# Nanobody mutations at the surface of a DpnII-like domain

The binder covers a largely hydrophobic patch on a restriction endonuclease type II DpnII-like domain-containing protein. The patch comprises a short strand, the helices near it and their connecting loops.

Target: MSSVNEKQKVIAIETNFYRGTGSKPQEIVNSYIQRQNELKRCNIDFIWITDGFGWKKQKNQMNFAFERLDYILNISFIKRGLLEDIILSIFY

Starting nanobody: QVQLQESGGGLVQAGGSLRLSCAASGRTSIIQATGWFRQAPGKEREFVAAIDWFGDYTKYVDSVKGRFTISRDNSKNTVYLEMNSLKPEDTAVYYCGASLFFGARGIYAEAYAYWGQGTQVTVSS

A model of the two together, with the target as the first chain:
């Protein structure tokens, strides 16, 4: 007798393309870390998609994020088909 | 779709240096990070160092900081691990891995979708 093992993965995706004015970069990164921690308690993975270019001048904040956020993707991978391939490779 | 080939391993005396290379071919545009791991007999694969696709961010395990340097040559699709001041405990098979993301989980082997065959590094007393 075979059984069907259905595994569904819920993934929260945040896109933020920093424009260099307004909100403080550290506060944005801290809010994403908090969001990730909240989602982990629900077994939900968090992905931050960023353009990298807007964040290049925020090296300290970006290093802080790389050390604490599980999944960070550069927007250049949002070409048609690449994001789907990446998600399938990470989670399936 | 991605193939990785390590080279540069060998036998060296303690205090010596080696440079490992990880050459990527195939669909290399999907790679966001490259990592080096090592595995000694009877042990699990251990994180050594990682670098993002742009070369802006690097991470090292504490035991190699100051001795190892990870770098990339964009024109050759190649990542290097410069290993200096080698110790007998650095003896292992070194593997390079390619990941489709960069982030805090990149210290775990499970984050890497593609792997090379490995290159042996042996550091004699």
């Amino acid at each position: 007798m075979s059984s069907v093992n259905e595994k569904q993965k819920v993934i929260a995706i945040e896109t933020n393309f920093y424009r260099g004015t307004g909100s403080k970069p550290q506060e944005i990164v801290n809010s994403y870390i908090q969001r990730q921690n909240e989602l982990k308690r629900c077994n939900i993975d968090f992905i931050w998609i960023t353009d990298g270019f807007g964040w290049k001048k925020q090296k300290n904040q970006m290093n802080f994020a790389f050390e604490r956020l599980d999944y960070i993707l550069n927007i250049s991978f949002i070409k048609r088909g690449l994001l789907e391939d990446i998600i399938l490779s990470i989670f399936y | 779709q991605v193939q990785l080939q390590e080279s540069g391993g060998g036998l060296v005396q303690a205090g010596g240096s080696l440079r490992l290379s990880c050459a990527a071919s195939g669909r290399t545009s999907i790679i966001q990070a490259t990592g080096w791991f090592r595995q000694a007999p009877g042990k699990e694969r251990e994180f050594v160092a990682a670098i993002d696709w742009f070369g802006d961010y690097t991470k090292y395990v504490d035991s190699v900081k100051g001795r190892f340097t990870i770098s990339r040559d964009n024109s050759k699709n190649t990542v290097y691990l410069e290993m200096n001041s080698l110790k007998p405990e650095d003896t292992a098979v070194y593997y390079c891995g390619a990941s489709l993301f960069f982030g805090a989980r990149g210290i775990y082997a499970e984050a890497y979708a593609y792997w090379g065959q490995g290159t042996q590094v042996t550091v004699s007393s």

Numbering runs sequentially along each chain, without an antibody scheme. All structures and outcomes here are computed, not measured.

Initially, the binder's CDR3 lies along target residues F66 to I72 and reaches the I86–I90 helix. CDR2 meets target K56, the M62–F66 helix and N74, while CDR1 sits by L73, F77 and L82. Each variant is built on the running best and compared with it.

## The F66 helix and the neighbouring strand

Introducing Y57A and A104I is predicted to lower binding sharply. Binder Y57 in CDR2 rests on target M62, N63 and F66, while A104 in CDR3 hydrogen-bonds, backbone to backbone, with target F66 and L69. The variant has no reliable pose. Losing the ring or crowding that backbone pairing could each be responsible.

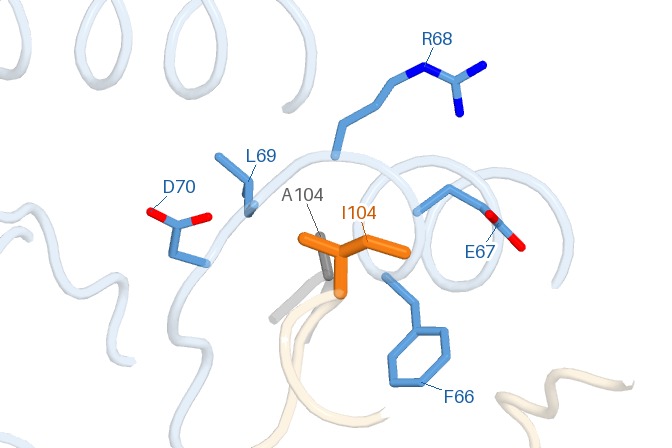
A104I beside target F66 to D70, with the old side chain gray, the new one orange and target residues blue. In every panel, a dashed line is a polar contact in that particular model; the discussion ignores those that don't recur across predictions.

The W53Q, F102L variant is modelled as a stronger binder and becomes the running best. In CDR2, W53 makes no lasting contact, and Q53 only brushes target N74. In CDR3, L102 keeps phenylalanine's contact with target F66 and its backbone hydrogen bond to I72, and adds packing against W55 and I72. Leucine may fit this hydrophobic spot better, although the pair cannot apportion credit. Binder R27's salt bridge to target D85 disappears.

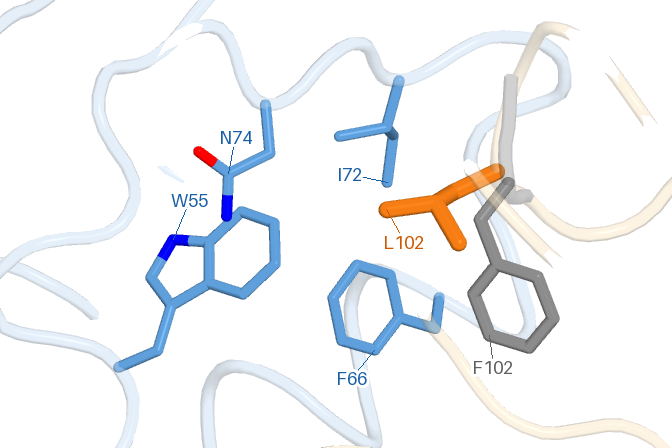
F102L among target W55, F66, I72 and N74.

## CDR2 and the W55 loop

With Q53L, the predicted interaction is favoured, and this mutation is carried forward too. Where glutamine just grazes target N74, leucine nestles against W55, N74 and F77. A nonpolar side chain plausibly suits those two aromatic rings better than an amide.

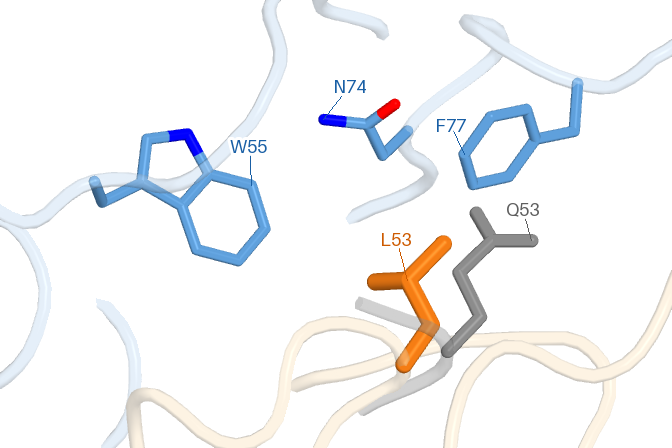
Q53L with target W55, N74 and F77.

Introducing Q32S and D56Y is expected to weaken binding greatly. Binder Q32 in CDR1 lies against target L73 and N74 and hydrogen-bonds to the N74 backbone; the shorter serine loses all this and merely skims F77. Y56 leans on target K56, which aspartate only brushes, but gives up a complementary charge. Binder F54 also leaves target N74 and F77.

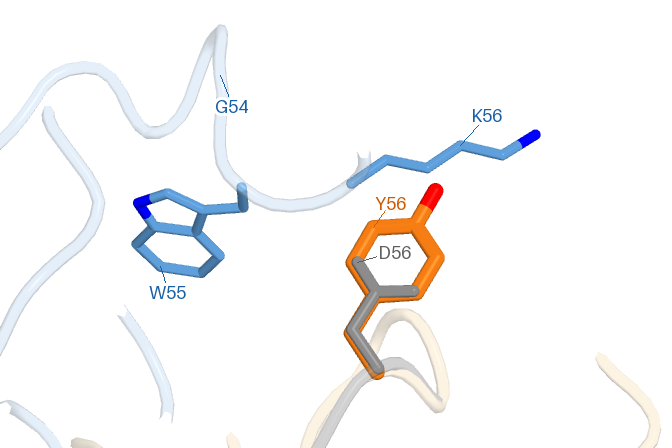
D56Y beside target G54, W55 and K56.

The L53W, D56G variant models as a far weaker binder. Tryptophan again finds no stable contact, forfeiting leucine's packing on target W55, N74 and F77, and glycine drops aspartate's light contacts. Binder Q32 also stops packing on target L73 and N74. The indole may be too bulky, though glycine could also loosen the loop.

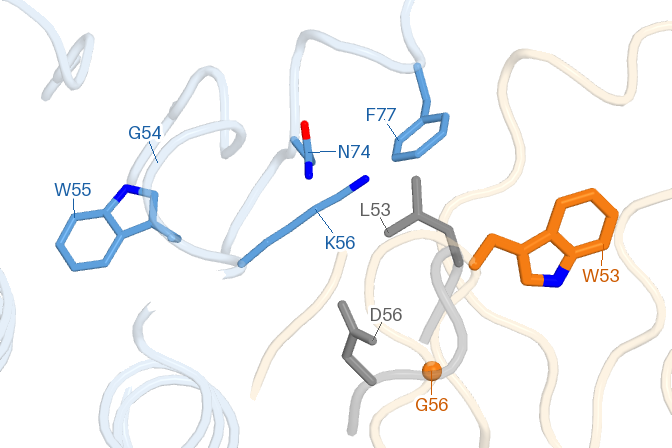
L53W and D56G near target W55, K56, N74 and F77.

With R27M and Y57M, the computed interaction is favoured, giving a new running best. Binder position 27 in CDR1 only grazes target L82 with either residue. M57 keeps tyrosine's contacts with target N63 and F66 and trades E67 for W55 and K59. Flexible methionine may settle better between helix and loop, but neither mutation is tested alone.

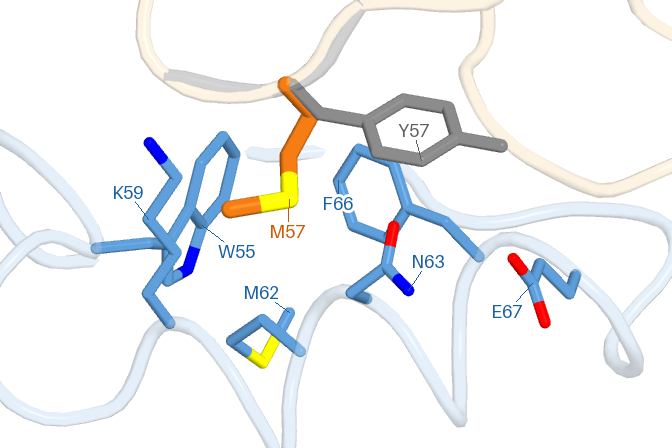
Y57M with target W55, K59, N63, F66 and E67.

## CDR3 along the D70–I72 stretch

Introducing D52E and R105N is predicted to cut binding severely. Binder D52 in CDR2 sits at the fringe of target W55 and F66, while R105 in CDR3 lies against D70 and Y71. No dependable pose emerges. Asparagine lacks arginine's reach and positive charge beside an acidic residue, though the longer glutamate may also disturb CDR2.

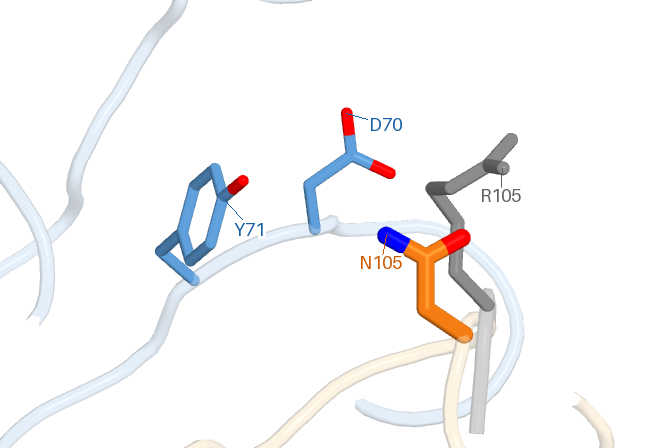
R105N next to target D70 and Y71.

The L102F variant is modelled as a much weaker binder. Phenylalanine keeps the target F66 contact and the backbone bond to I72, but no longer packs against I72. In CDR2, binder F54 loses target G54, and binder D56 loses the hydrogen bond it makes to the W55 backbone in the running best. This lone reversion shows that the predictions prefer leucine, perhaps because the ring displaces CDR2.

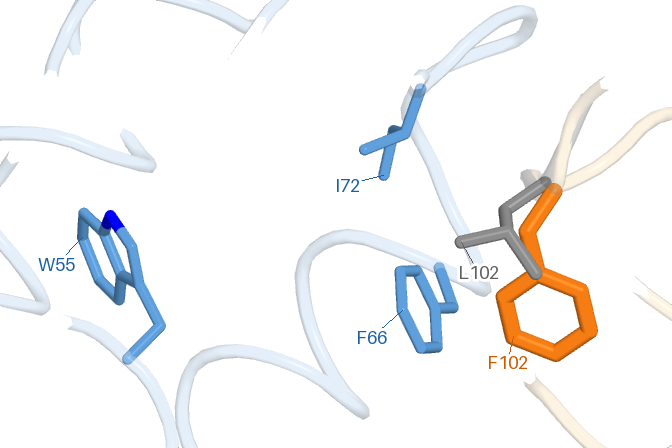
L102F with target W55, F66 and I72.

With I30L and L102F, the predicted interaction is strongly disfavoured. Binder position 30 in CDR1 touches target I86 either way. This time F102 does pack on target I72, so losing that contact cannot be the whole explanation for phenylalanine. CDR2 again suffers, with binder F54 leaving target F53, G54 and W55.

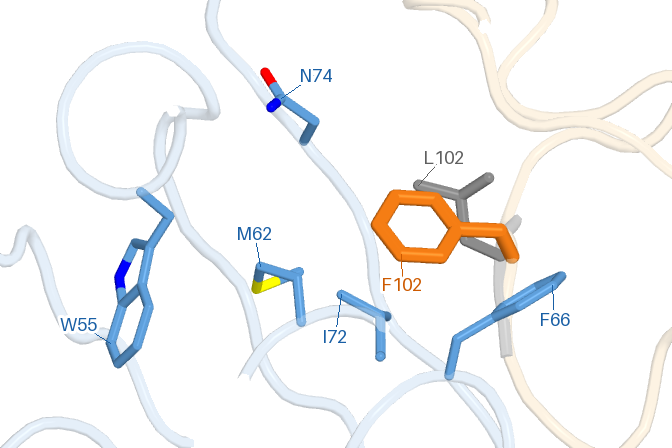
L102F among target W55, M62, F66, I72 and N74.

Introducing D56Y and L102E is expected to lower binding steeply. Y56 exchanges the hydrogen bond to the target W55 backbone for packing on K56. E102 retains leucine's contacts with target F66 and I72, but puts a carboxylate among hydrophobic side chains, where shedding water is probably costly. A new hydrogen bond from binder K59 to the target F66 backbone does not make up the difference.

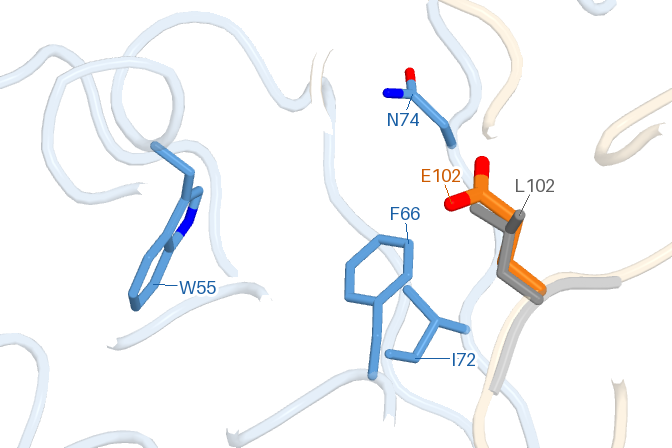
L102E with target W55, F66, I72 and N74.

## The flanks of CDR3

The L100R, A104L variant comes out of modelling as a far weaker binder. Binder L100 rests on target I90, and A104 sits against E67 and R68 while pairing with the backbone. With no trustworthy pose, the cause is uncertain: a charge facing I90 and extra bulk at 104 are both plausible.

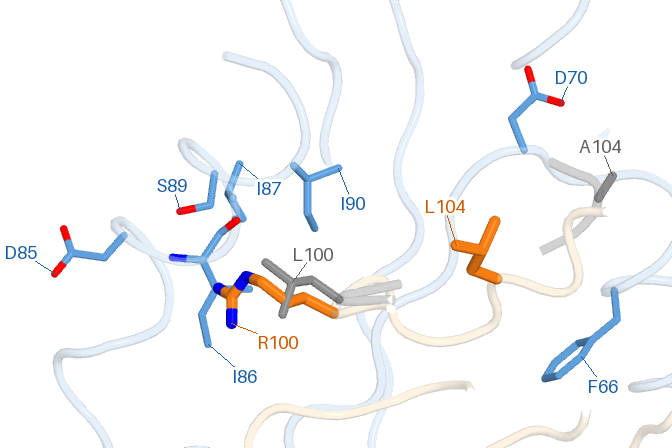
L100R and A104L laid onto the earlier design's pose, near target F66, D70, I86 and I90.

With D56S and R105N, the computed interaction is heavily disfavoured. The mutations replace the aspartate that bonds to the target W55 backbone and the arginine that covers D70 and Y71. The model cannot place the binder reliably, as with the earlier R105N pair, which casts suspicion on that shared mutation.

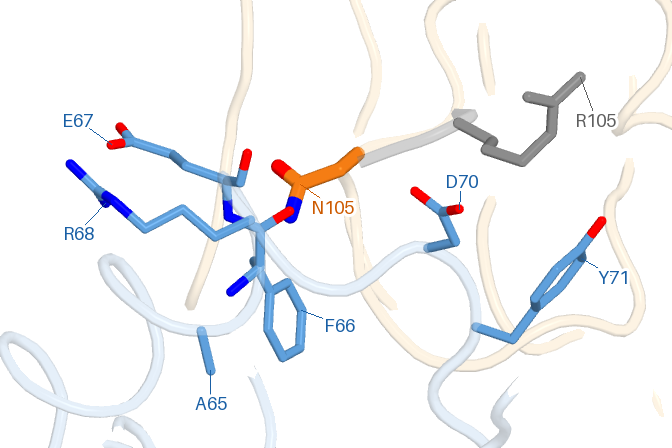
R105N laid onto the earlier design's pose, near target R68, D70 and Y71.

Introducing I30T and R105H is predicted to reduce binding drastically. Threonine offers less hydrophobic surface to target I86, and histidine, shorter than arginine and mostly neutral, is probably a poorer partner for D70 and Y71. No convincing pose remains to separate the two effects.

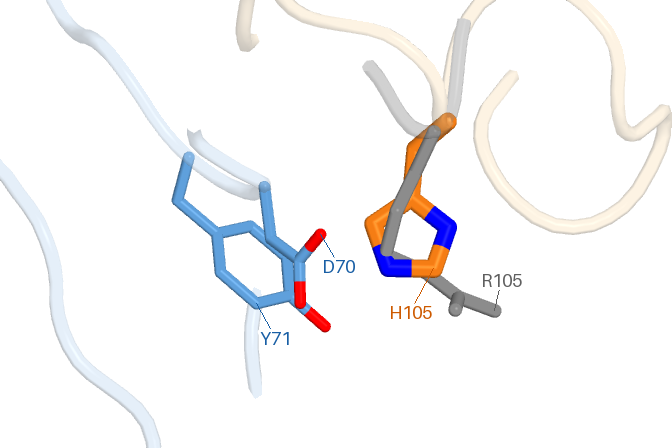
R105H laid onto the earlier design's pose, beside target D70 and Y71.

## The W55 loop and the F66–L69 turn

The F54I, D56Q variant is modelled as a much weaker binder. Binder F54 spreads across target F53, G54, W55, N74 and F77, whereas isoleucine reaches only F77. Q56 rests on target K56 but loses the bond to the W55 backbone. Both mutations seem to loosen the hold on this loop.

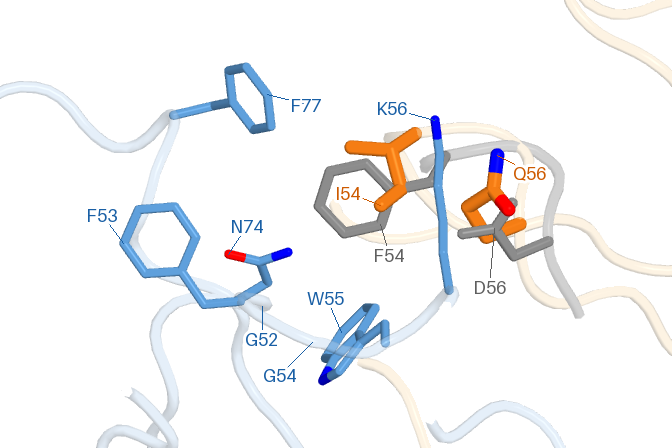
F54I and D56Q with target F53 to K56, N74 and F77.

With A104Y, the predicted interaction is strongly disfavoured, and no credible pose survives. Alanine lets the binder's backbone pair with target F66 and L69, and a large ring probably cannot fit at such close range. Here position 104 alone accounts for the drop.

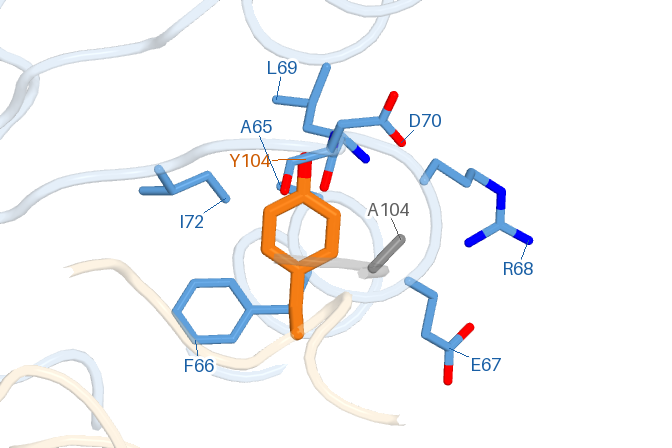
A104Y laid onto the earlier design's pose, near target A65 to D70 and I72.

Introducing L53M and A104L is expected to lower binding greatly. Binder L53, now touching just target F77, stays hydrophobic as methionine, while leucine adds bulk by the F66–L69 turn. The binder has no settled pose. Given the tyrosine result, position 104 is the likelier cause.

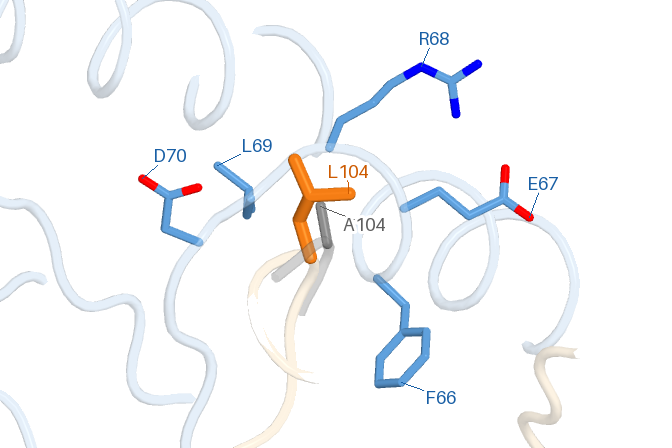
A104L beside target F66 to D70.

The A104P, R105H variant models as a far weaker binder, again without a reliable pose. Proline has no backbone NH to donate and constrains the loop, which could break the pairing with target F66 and L69. Histidine also removes the arginine beside target D70 and Y71.

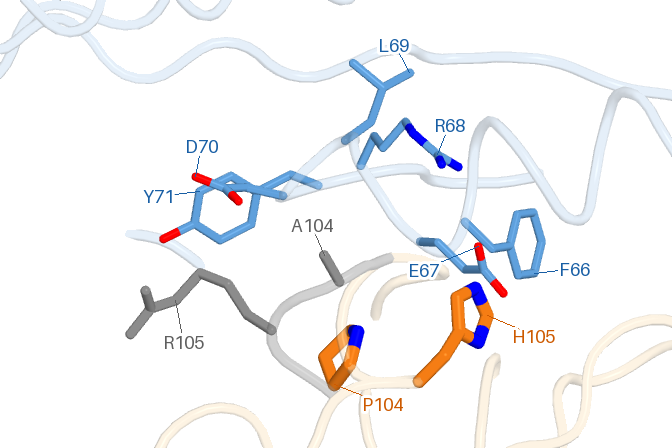
A104P and R105H laid onto the earlier design's pose, near target F66 to Y71.

With A104K, the computed interaction is heavily disfavoured. Lysine keeps alanine's backbone bonds and its contacts with target E67 and R68, and even adds a salt bridge to D70. However, it approaches the like charge of target K40, and CDR2 loses its contact with G54 and its bond to W55. Repulsion and a shifted fit may outweigh the new ion pair.

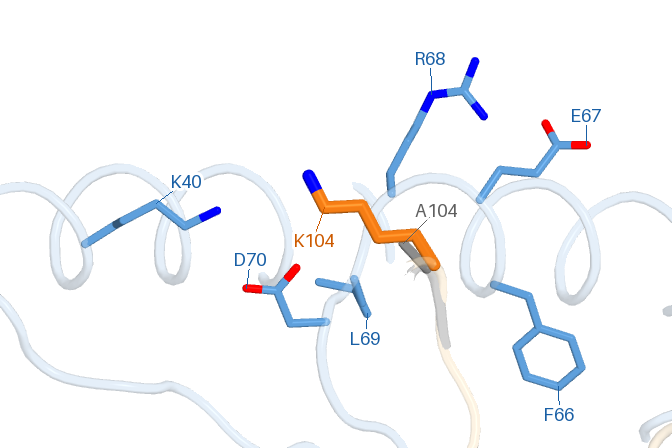
A104K with target K40 and F66 to D70.

## The whole interface

The best design overall carries R27M, W53L, Y57M and F102L. It is predicted to bind far better than the starting nanobody, with a confidently modelled interface.

Final nanobody: QVQLQESGGGLVQAGGSLRLSCAASGMTSIIQATGWFRQAPGKEREFVAAIDLFGDMTKYVDSVKGRFTISRDNSKNTVYLEMNSLKPEDTAVYYCGASLFLGARGIYAEAYAYWGQGTQVTVSS

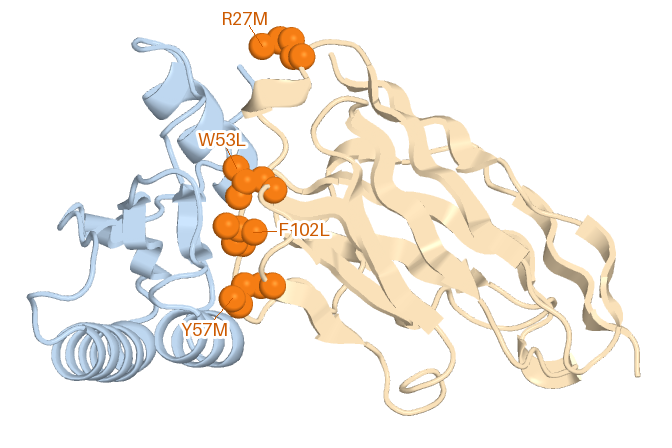
The final complex, with the target pale blue, the binder pale orange and side chains that differ from the start as orange spheres.

The predictions favour a CDR3 that pairs its backbone with target F66, L69 and I72. That calls for little alanine at binder position 104, and for leucine rather than phenylalanine at 102. Around the target's W55, F66 and F77, they favour medium-sized hydrophobic residues: leucine at binder 53 and, less certainly, methionine at 57.

Evidence from paired mutations supports keeping binder F54 across the W55 loop, D56 at that loop's backbone, Q32 by target N74 and the long, positive R105 over D70 and Y71. Binder I30, L100 and the untested F101 supply hydrophobic cover for target I86 and I90.

In these models, the things to avoid are bulk at 104, charge facing the hydrophobic patch, and new contacts that come at the expense of CDR2's hold on the W55 loop.